User: My target is a bacterial malonyl-[acyl-carrier protein] O-methyltransferase, an enzyme of biotin synthesis.

Target sequence: MEPQEYGLMFEVETAHWWYLGMEKITRATLNQWYSVNFNSSVLDAGCGTGAAMSTYLADYGHVTGIDVSPLALGFCRKRNLTSLALASVTNIPFPPESFDLVTSFDVLYEQAVRNDLAALDEFFRVLRPGGLTLLRLPAYDWLRGQHDLTIHTARRYTVPQVTQLLKDSGFQPLRVTYANTFLFPLALAKRLLERIFPPDPSSSDLSVNVGMLNGLFKHVLASEAFFVSRIGLPFGLSVIALARKPQTA

Starting minibinder: MKFELIVQRMSDGKKFRFKQEGDKYYVYEYPADSYFGGSGPEKKIELKDEKEFDEYIEKYYKEFQ

This is the structural model for those sequences.
């Protein structure tokens, strides 16, 4: 991620419709299986600027964040986050059975994560028996397909693929489903318009100001929380996956 | 006030824990084989103030690469 993008993300992320809508989906999914107590410990694996840790993840326990970007961790410190590590999700610098919840939001598809199974093996290792992992992954890379097809380094995921990855790492899948379904037609239309009117190469998706539509898009995405958490959705731009590390007894 | 940052050095895998406890600032060095292997830290350094603490963190950020 470009350094300028971390600064913009830090400033706008927590009010952005994507963040707010996905928060509702995340809470609805976690609350069905996760119970917090005074000793609960959460790892956010690939924490970025720390938006989730400083807001809703704090409701699920004491939060530790890891990221490979020193700049991202600098922004975490500006959010007054107190437990951080500069590390790869494929080599987590904590002992086995340290956490009750491991979250990983839009991290495993990145080129820097060359072995997503290795990351899941680390999530399994650092979770206590009965602990949970929650993943969010791109299902359809907002039609970046040409780039993905030419270099084969960015991954997109399907529900069956994520389910199998979790099983191969020893997890018991609890909920694996698509999300971000209701805005898919709008996202597709925007992508097609960008082929006709290409955006400024120096801009980022975070610099696109939706203005007054932010509240509308938040409510549309948040409305998926019931469907994602209860019955699943048959397609969407993201995969949401929740899985449990088995009890050893 | 509390703050903790762990950095793993890529060249040899050694781990460094930066801790702030109130007005005191520390750096702990751990062996590469495990963050919490069979032994505690190999070395503990008390730093003078927040400025020196931040300078040490920045130095070890560069060594992560």

Where does the binder sit?

Advisor: Its first strand pairs with target strand S83–L86, between a helix bearing P70 and R77 and a loop spanning N91–P96. Below, residues numbered above 65 belong to the target, and the rest to the binder unless marked otherwise. All structures and outcomes are computed; none of these binders has been made or assayed.

User: What does I6→W + F53→Y do?

Advisor: It ranks far lower than the start. I6 rests against A85, P93 and F94, while F53 only grazes R77. The variant cannot be placed reliably. Tryptophan may be too bulky here, though either mutation could contribute.

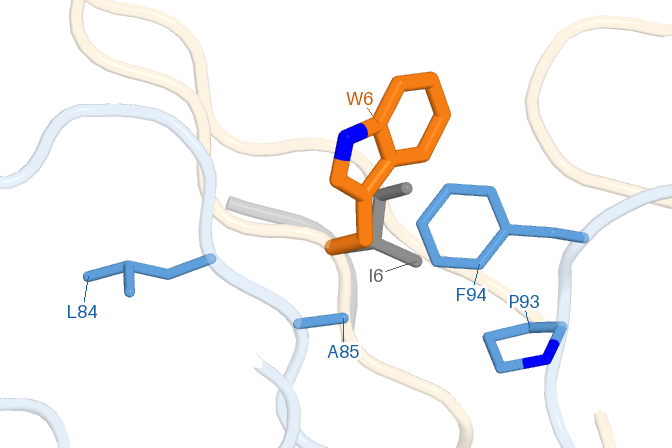
I6→W near target L84, A85, P93 and F94, with the old side chain gray, the new orange and the target blue. Only one of the repeated predictions is pictured each time, with dashes for its possible hydrogen bonds; the text counts only contacts that most of the models share.

User: And E4→V + Q8→N?

Advisor: Predicted binding is weaker. Valine keeps E4's backbone hydrogen bonds to T82 and L84, and asparagine, like glutamine, makes only glancing contact. The contacts leave this result unexplained.

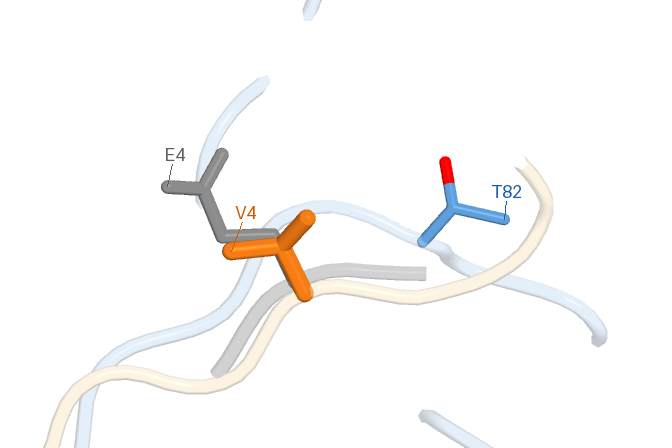
E4→V beside target T82.

User: What about I6→L + V7→W?

Advisor: The pair is expected to hurt. Leucine loses P93, while tryptophan stays against L86. Q8 and F36 gain loop contacts, but F3 leaves T82 and L84, and E4 loses its bond to T82. The reshaped side chains may loosen that end of the strand.

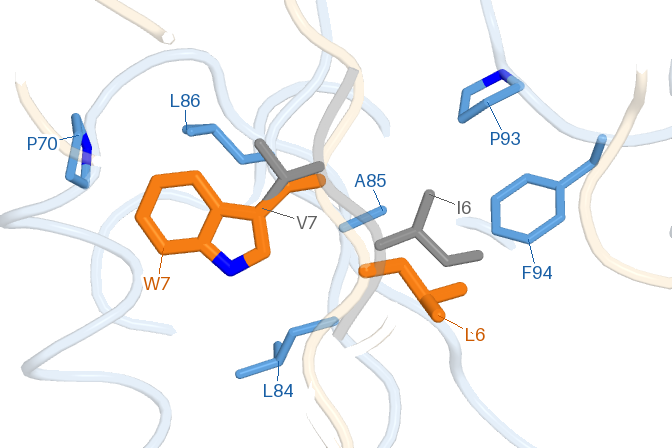
I6→L + V7→W among target P70, L84–L86, P93 and F94.

User: How does G38→E + D54→N fare?

Advisor: It ranks higher and becomes the current lead. Glutamate reaches P95, where glycine offers no side chain, and nearby F36 gains a backbone bond to P93 and contact with F94. Position 54 trades its salt bridge with R77 for a hydrogen bond. Fuller loop coverage may explain the gain, but neither mutation is isolated.

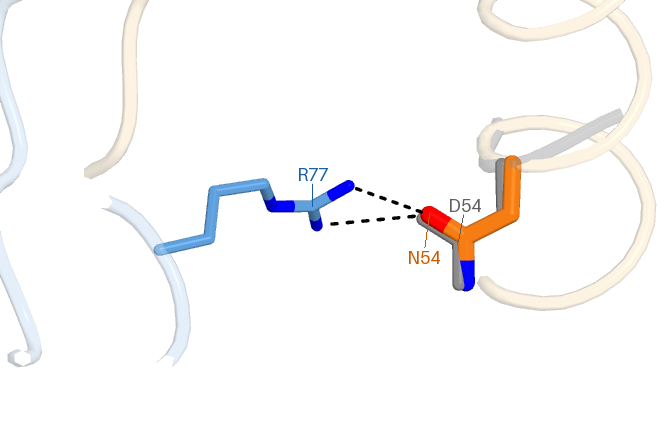
D54→N beside target R77.

User: What happens with F3→Y + V7→I?

Advisor: Predicted binding is stronger, so both carry forward. Tyrosine keeps R77 and L84 but drops T82, and isoleucine still meets L86, although F64 loses L86 and A87. A hydroxyl may suit the polar surroundings of R77, and isoleucine's extra carbon the nonpolar L86.

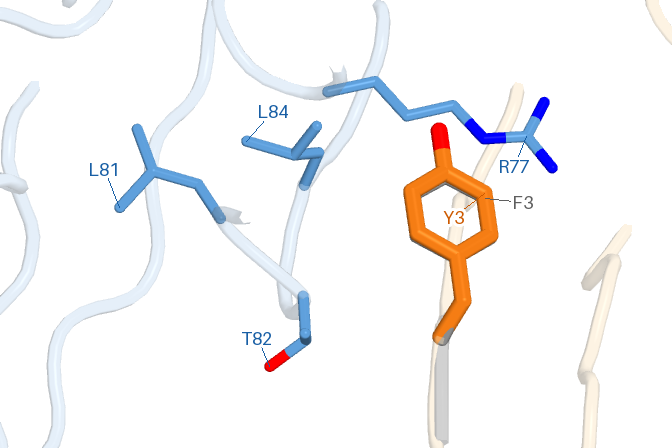
F3→Y near target R77, L81, T82 and L84.

User: And Y35→F + N54→Q?

Advisor: This variant is inferior by the score. Removing Y35's hydroxyl removes its hydrogen bond to R125, and the ring also leaves P93. Glutamine preserves the bond to R77, so position 35 seems the likelier cause.

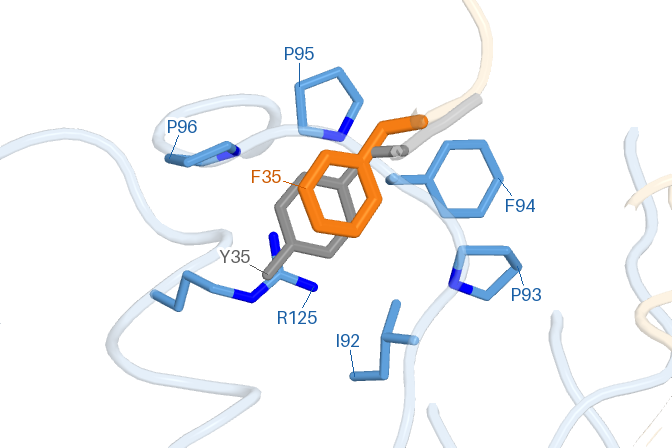
Y35→F against target I92–P96 and R125.

User: What about Q8→Y + Q65→M?

Advisor: It is computed to be strongly unfavorable. In the current lead, Q8 hydrogen-bonds to the backbones of L86 and N91. Tyrosine still bonds to both residues, but K15 loses P93, and methionine gives up Q65's faint contacts. The ring may fit poorly beside the target loop.

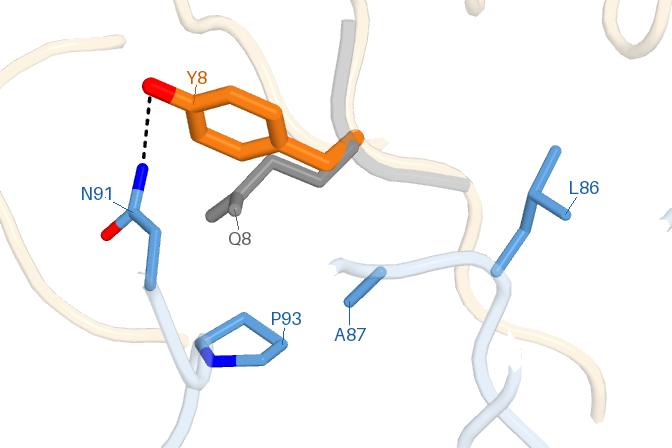
Q8→Y near target L86, A87, N91 and P93.

User: How does Q8→M + E38→G compare?

Advisor: It ranks lower. Methionine lies against N91 and P93 but lacks the amide that bonds to N91's backbone. Glycine gives up P95, and F36 loses its loop contacts. Either mutation could be responsible.

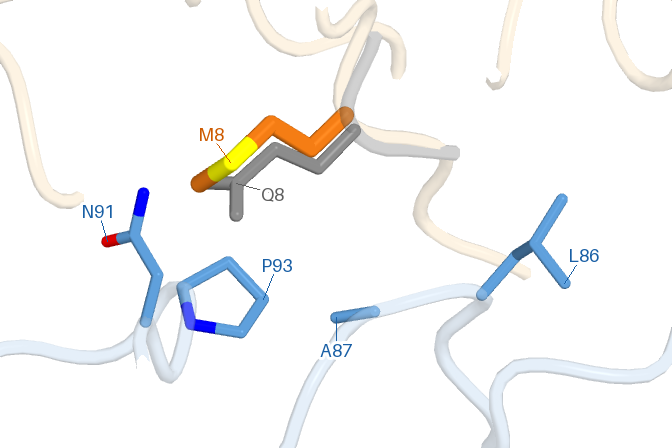
Q8→M near target L86, A87, N91 and P93.

User: And F36→Y + N54→Y?

Advisor: Together they are expected to hurt. Position 36 keeps F94 but loses its backbone bond to P93, while Y54 leans on R77 without asparagine's hydrogen bond. R77 may prefer a compact polar partner there.

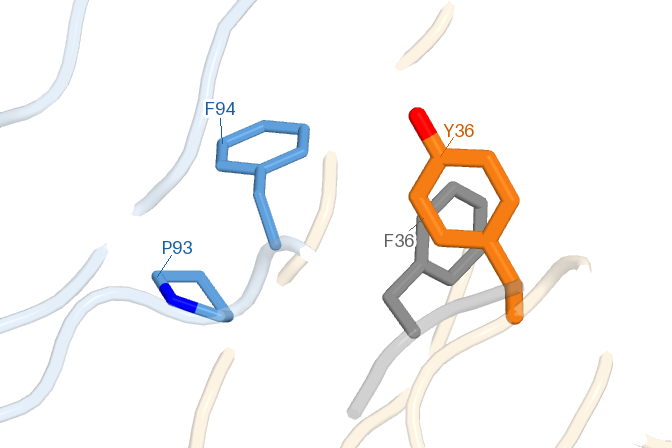
F36→Y beside target P93 and F94.

User: What does Y3→F + Y35→M do?

Advisor: Predicted binding is weaker. Phenylalanine regains T82, but methionine only brushes the patch that Y35 covers, and E38 loses P95. A flexible chain probably replaces a broad ring poorly, although position 3 may share the cost.

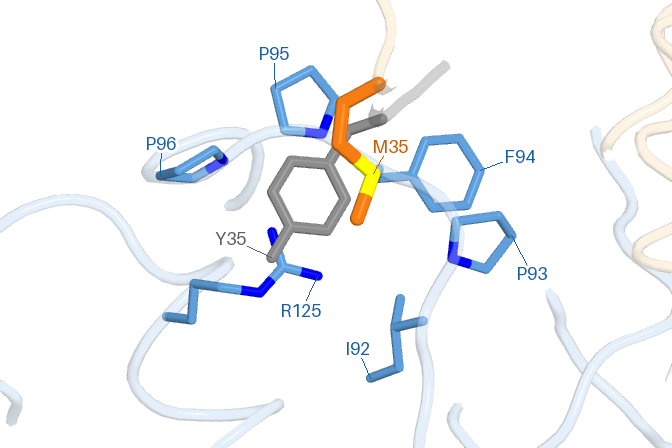
Y35→M near target I92–P96 and R125.

User: How about L5→K + Q65→I?

Advisor: It is far inferior by the score, with no dependable binding arrangement. L5 nestles against L84 and A85, whereas Q65 hardly reaches the target. Putting a charge into that nonpolar contact is the likelier problem.

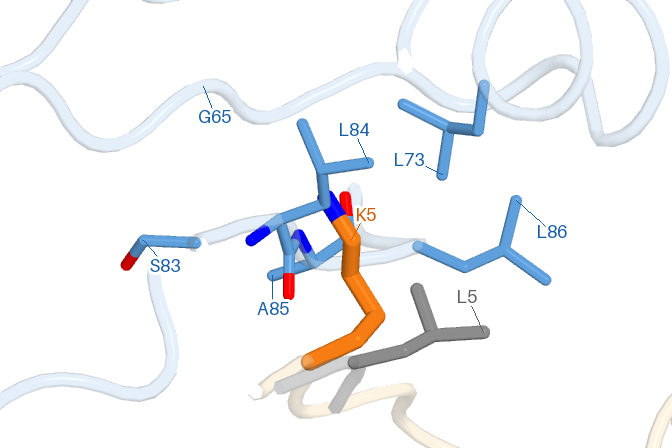
L5→K, overlaid on the earlier design's pose, near target L73 and S83–L86.

User: What about K2→Q alone?

Advisor: It is computed to be favorable and joins the current lead. Both residues merely skim T82. The mutation removes a positive charge, but the contacts do not explain the gain.

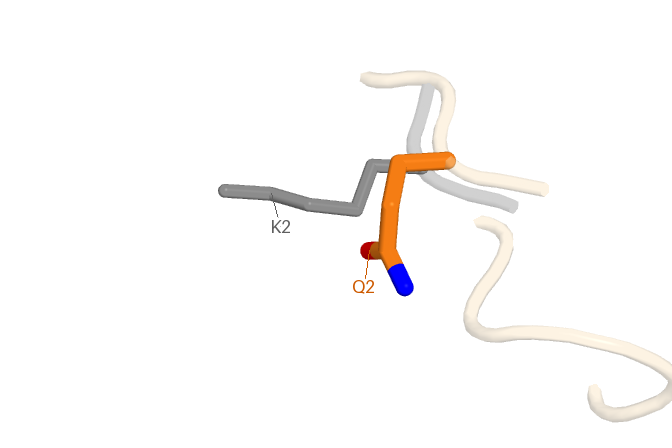
K2→Q, with no target residue close enough to draw.

User: And Y3→F by itself?

Advisor: That ranks lower. Phenylalanine keeps R77 and L84 and adds T82, yet binder E50 loses its salt bridge to R77. This isolates the hydroxyl's contribution, which may be to help position the arginine.

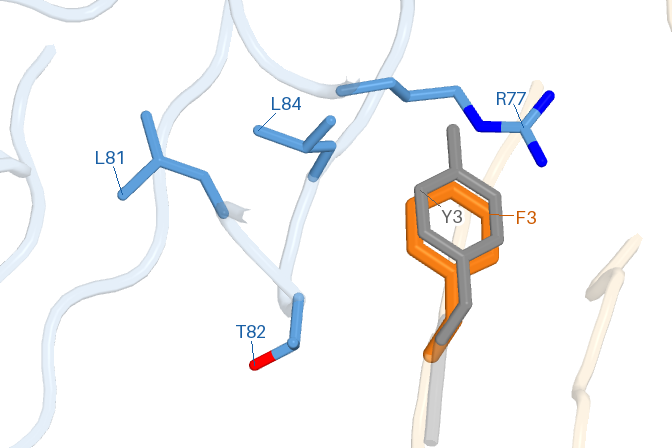
Y3→F near target R77, L81, T82 and L84.

User: What does Y35→I do?

Advisor: Predicted binding is much weaker. Tyrosine spans P93–P96 and R125, while isoleucine reaches only P95. Hydrogen bonds from Q8 to N91 and F36 to P93 also disappear, suggesting that the ring steadies this whole side of the interface.

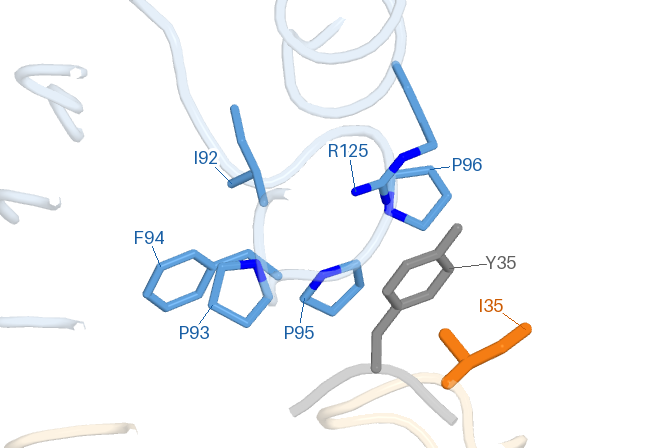
Y35→I near target I92–P96 and R125.

User: How does E4→Y fare?

Advisor: It is expected to hurt badly. Tyrosine keeps the backbone pairing, adds contact with T82 and S83, and hydrogen-bonds to S83. Elsewhere, Q8 leaves P93 and the E50–R77 salt bridge breaks. Those losses, or the missing negative charge, may outweigh the additions.

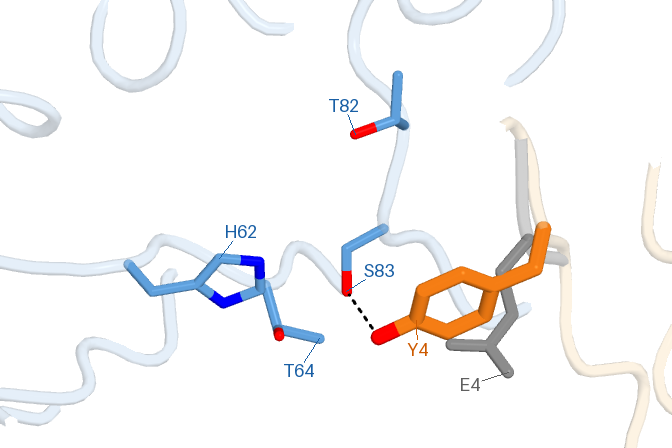
E4→Y near target H62, T64, T82 and S83.

User: And F36→P + Y61→I?

Advisor: This variant is superior by the score, and both mutations stay. Proline gives up F36's bond to P93 and contact with F94; isoleucine keeps P70 but leaves L86. Y35 loses P96, while Y3 gains T82 and I6 gains P93. Proline may stiffen the binder loop, or the strand may seat better, but neither mutation can be credited alone.

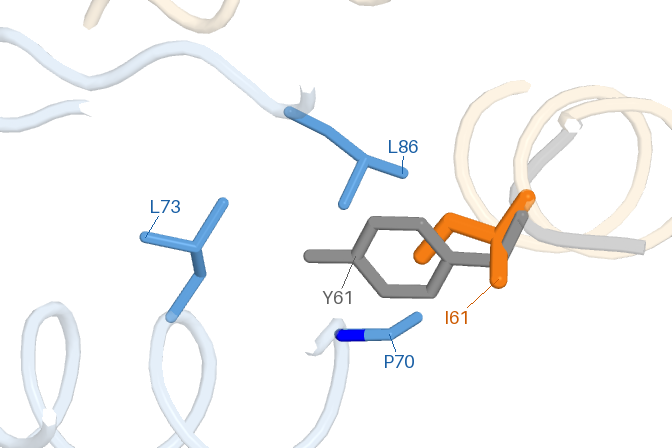
Y61→I near target P70, L73 and L86.

User: Which design ranks highest overall?

Advisor: The one carrying K2→Q + F3→Y + V7→I + F36→P + G38→E + D54→N + Y61→I. It ranks far higher than the start, with a confidently predicted interface.

Its sequence: MQYELIIQRMSDGKKFRFKQEGDKYYVYEYPADSYPGESGPEKKIELKDEKEFNEYIEKYIKEFQ

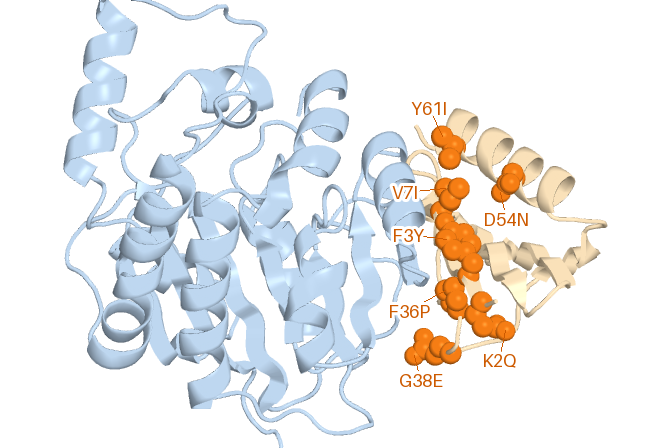
The final complex, with the target pale blue, the binder pale orange and side chains differing from the start as orange spheres.

User: What does this target want from a binder?

Advisor: The predictions favor a strand whose positions 4, 6 and 8 pair through the backbone with target T82, L84 and L86. Aliphatic L5, I6 and I7 cover the nonpolar surface, with tyrosine at 3 beside R77, glutamate at 4, and glutamine at 8 reaching N91. Position 2 does better with glutamine than lysine.

On the target loop, they favor tyrosine at 35 across P93–P95 and R125. E38 on P95, N54 on R77, I61 on P70 and proline at 36 have support only from paired mutations. F64, unchanged throughout, covers V68, L86 and A87.

They argue against replacing Y35 or placing tyrosine at 4 and, less certainly, against a charge at 5 or large rings at 6 through 8. Extra contacts alone do not ensure stronger predicted binding.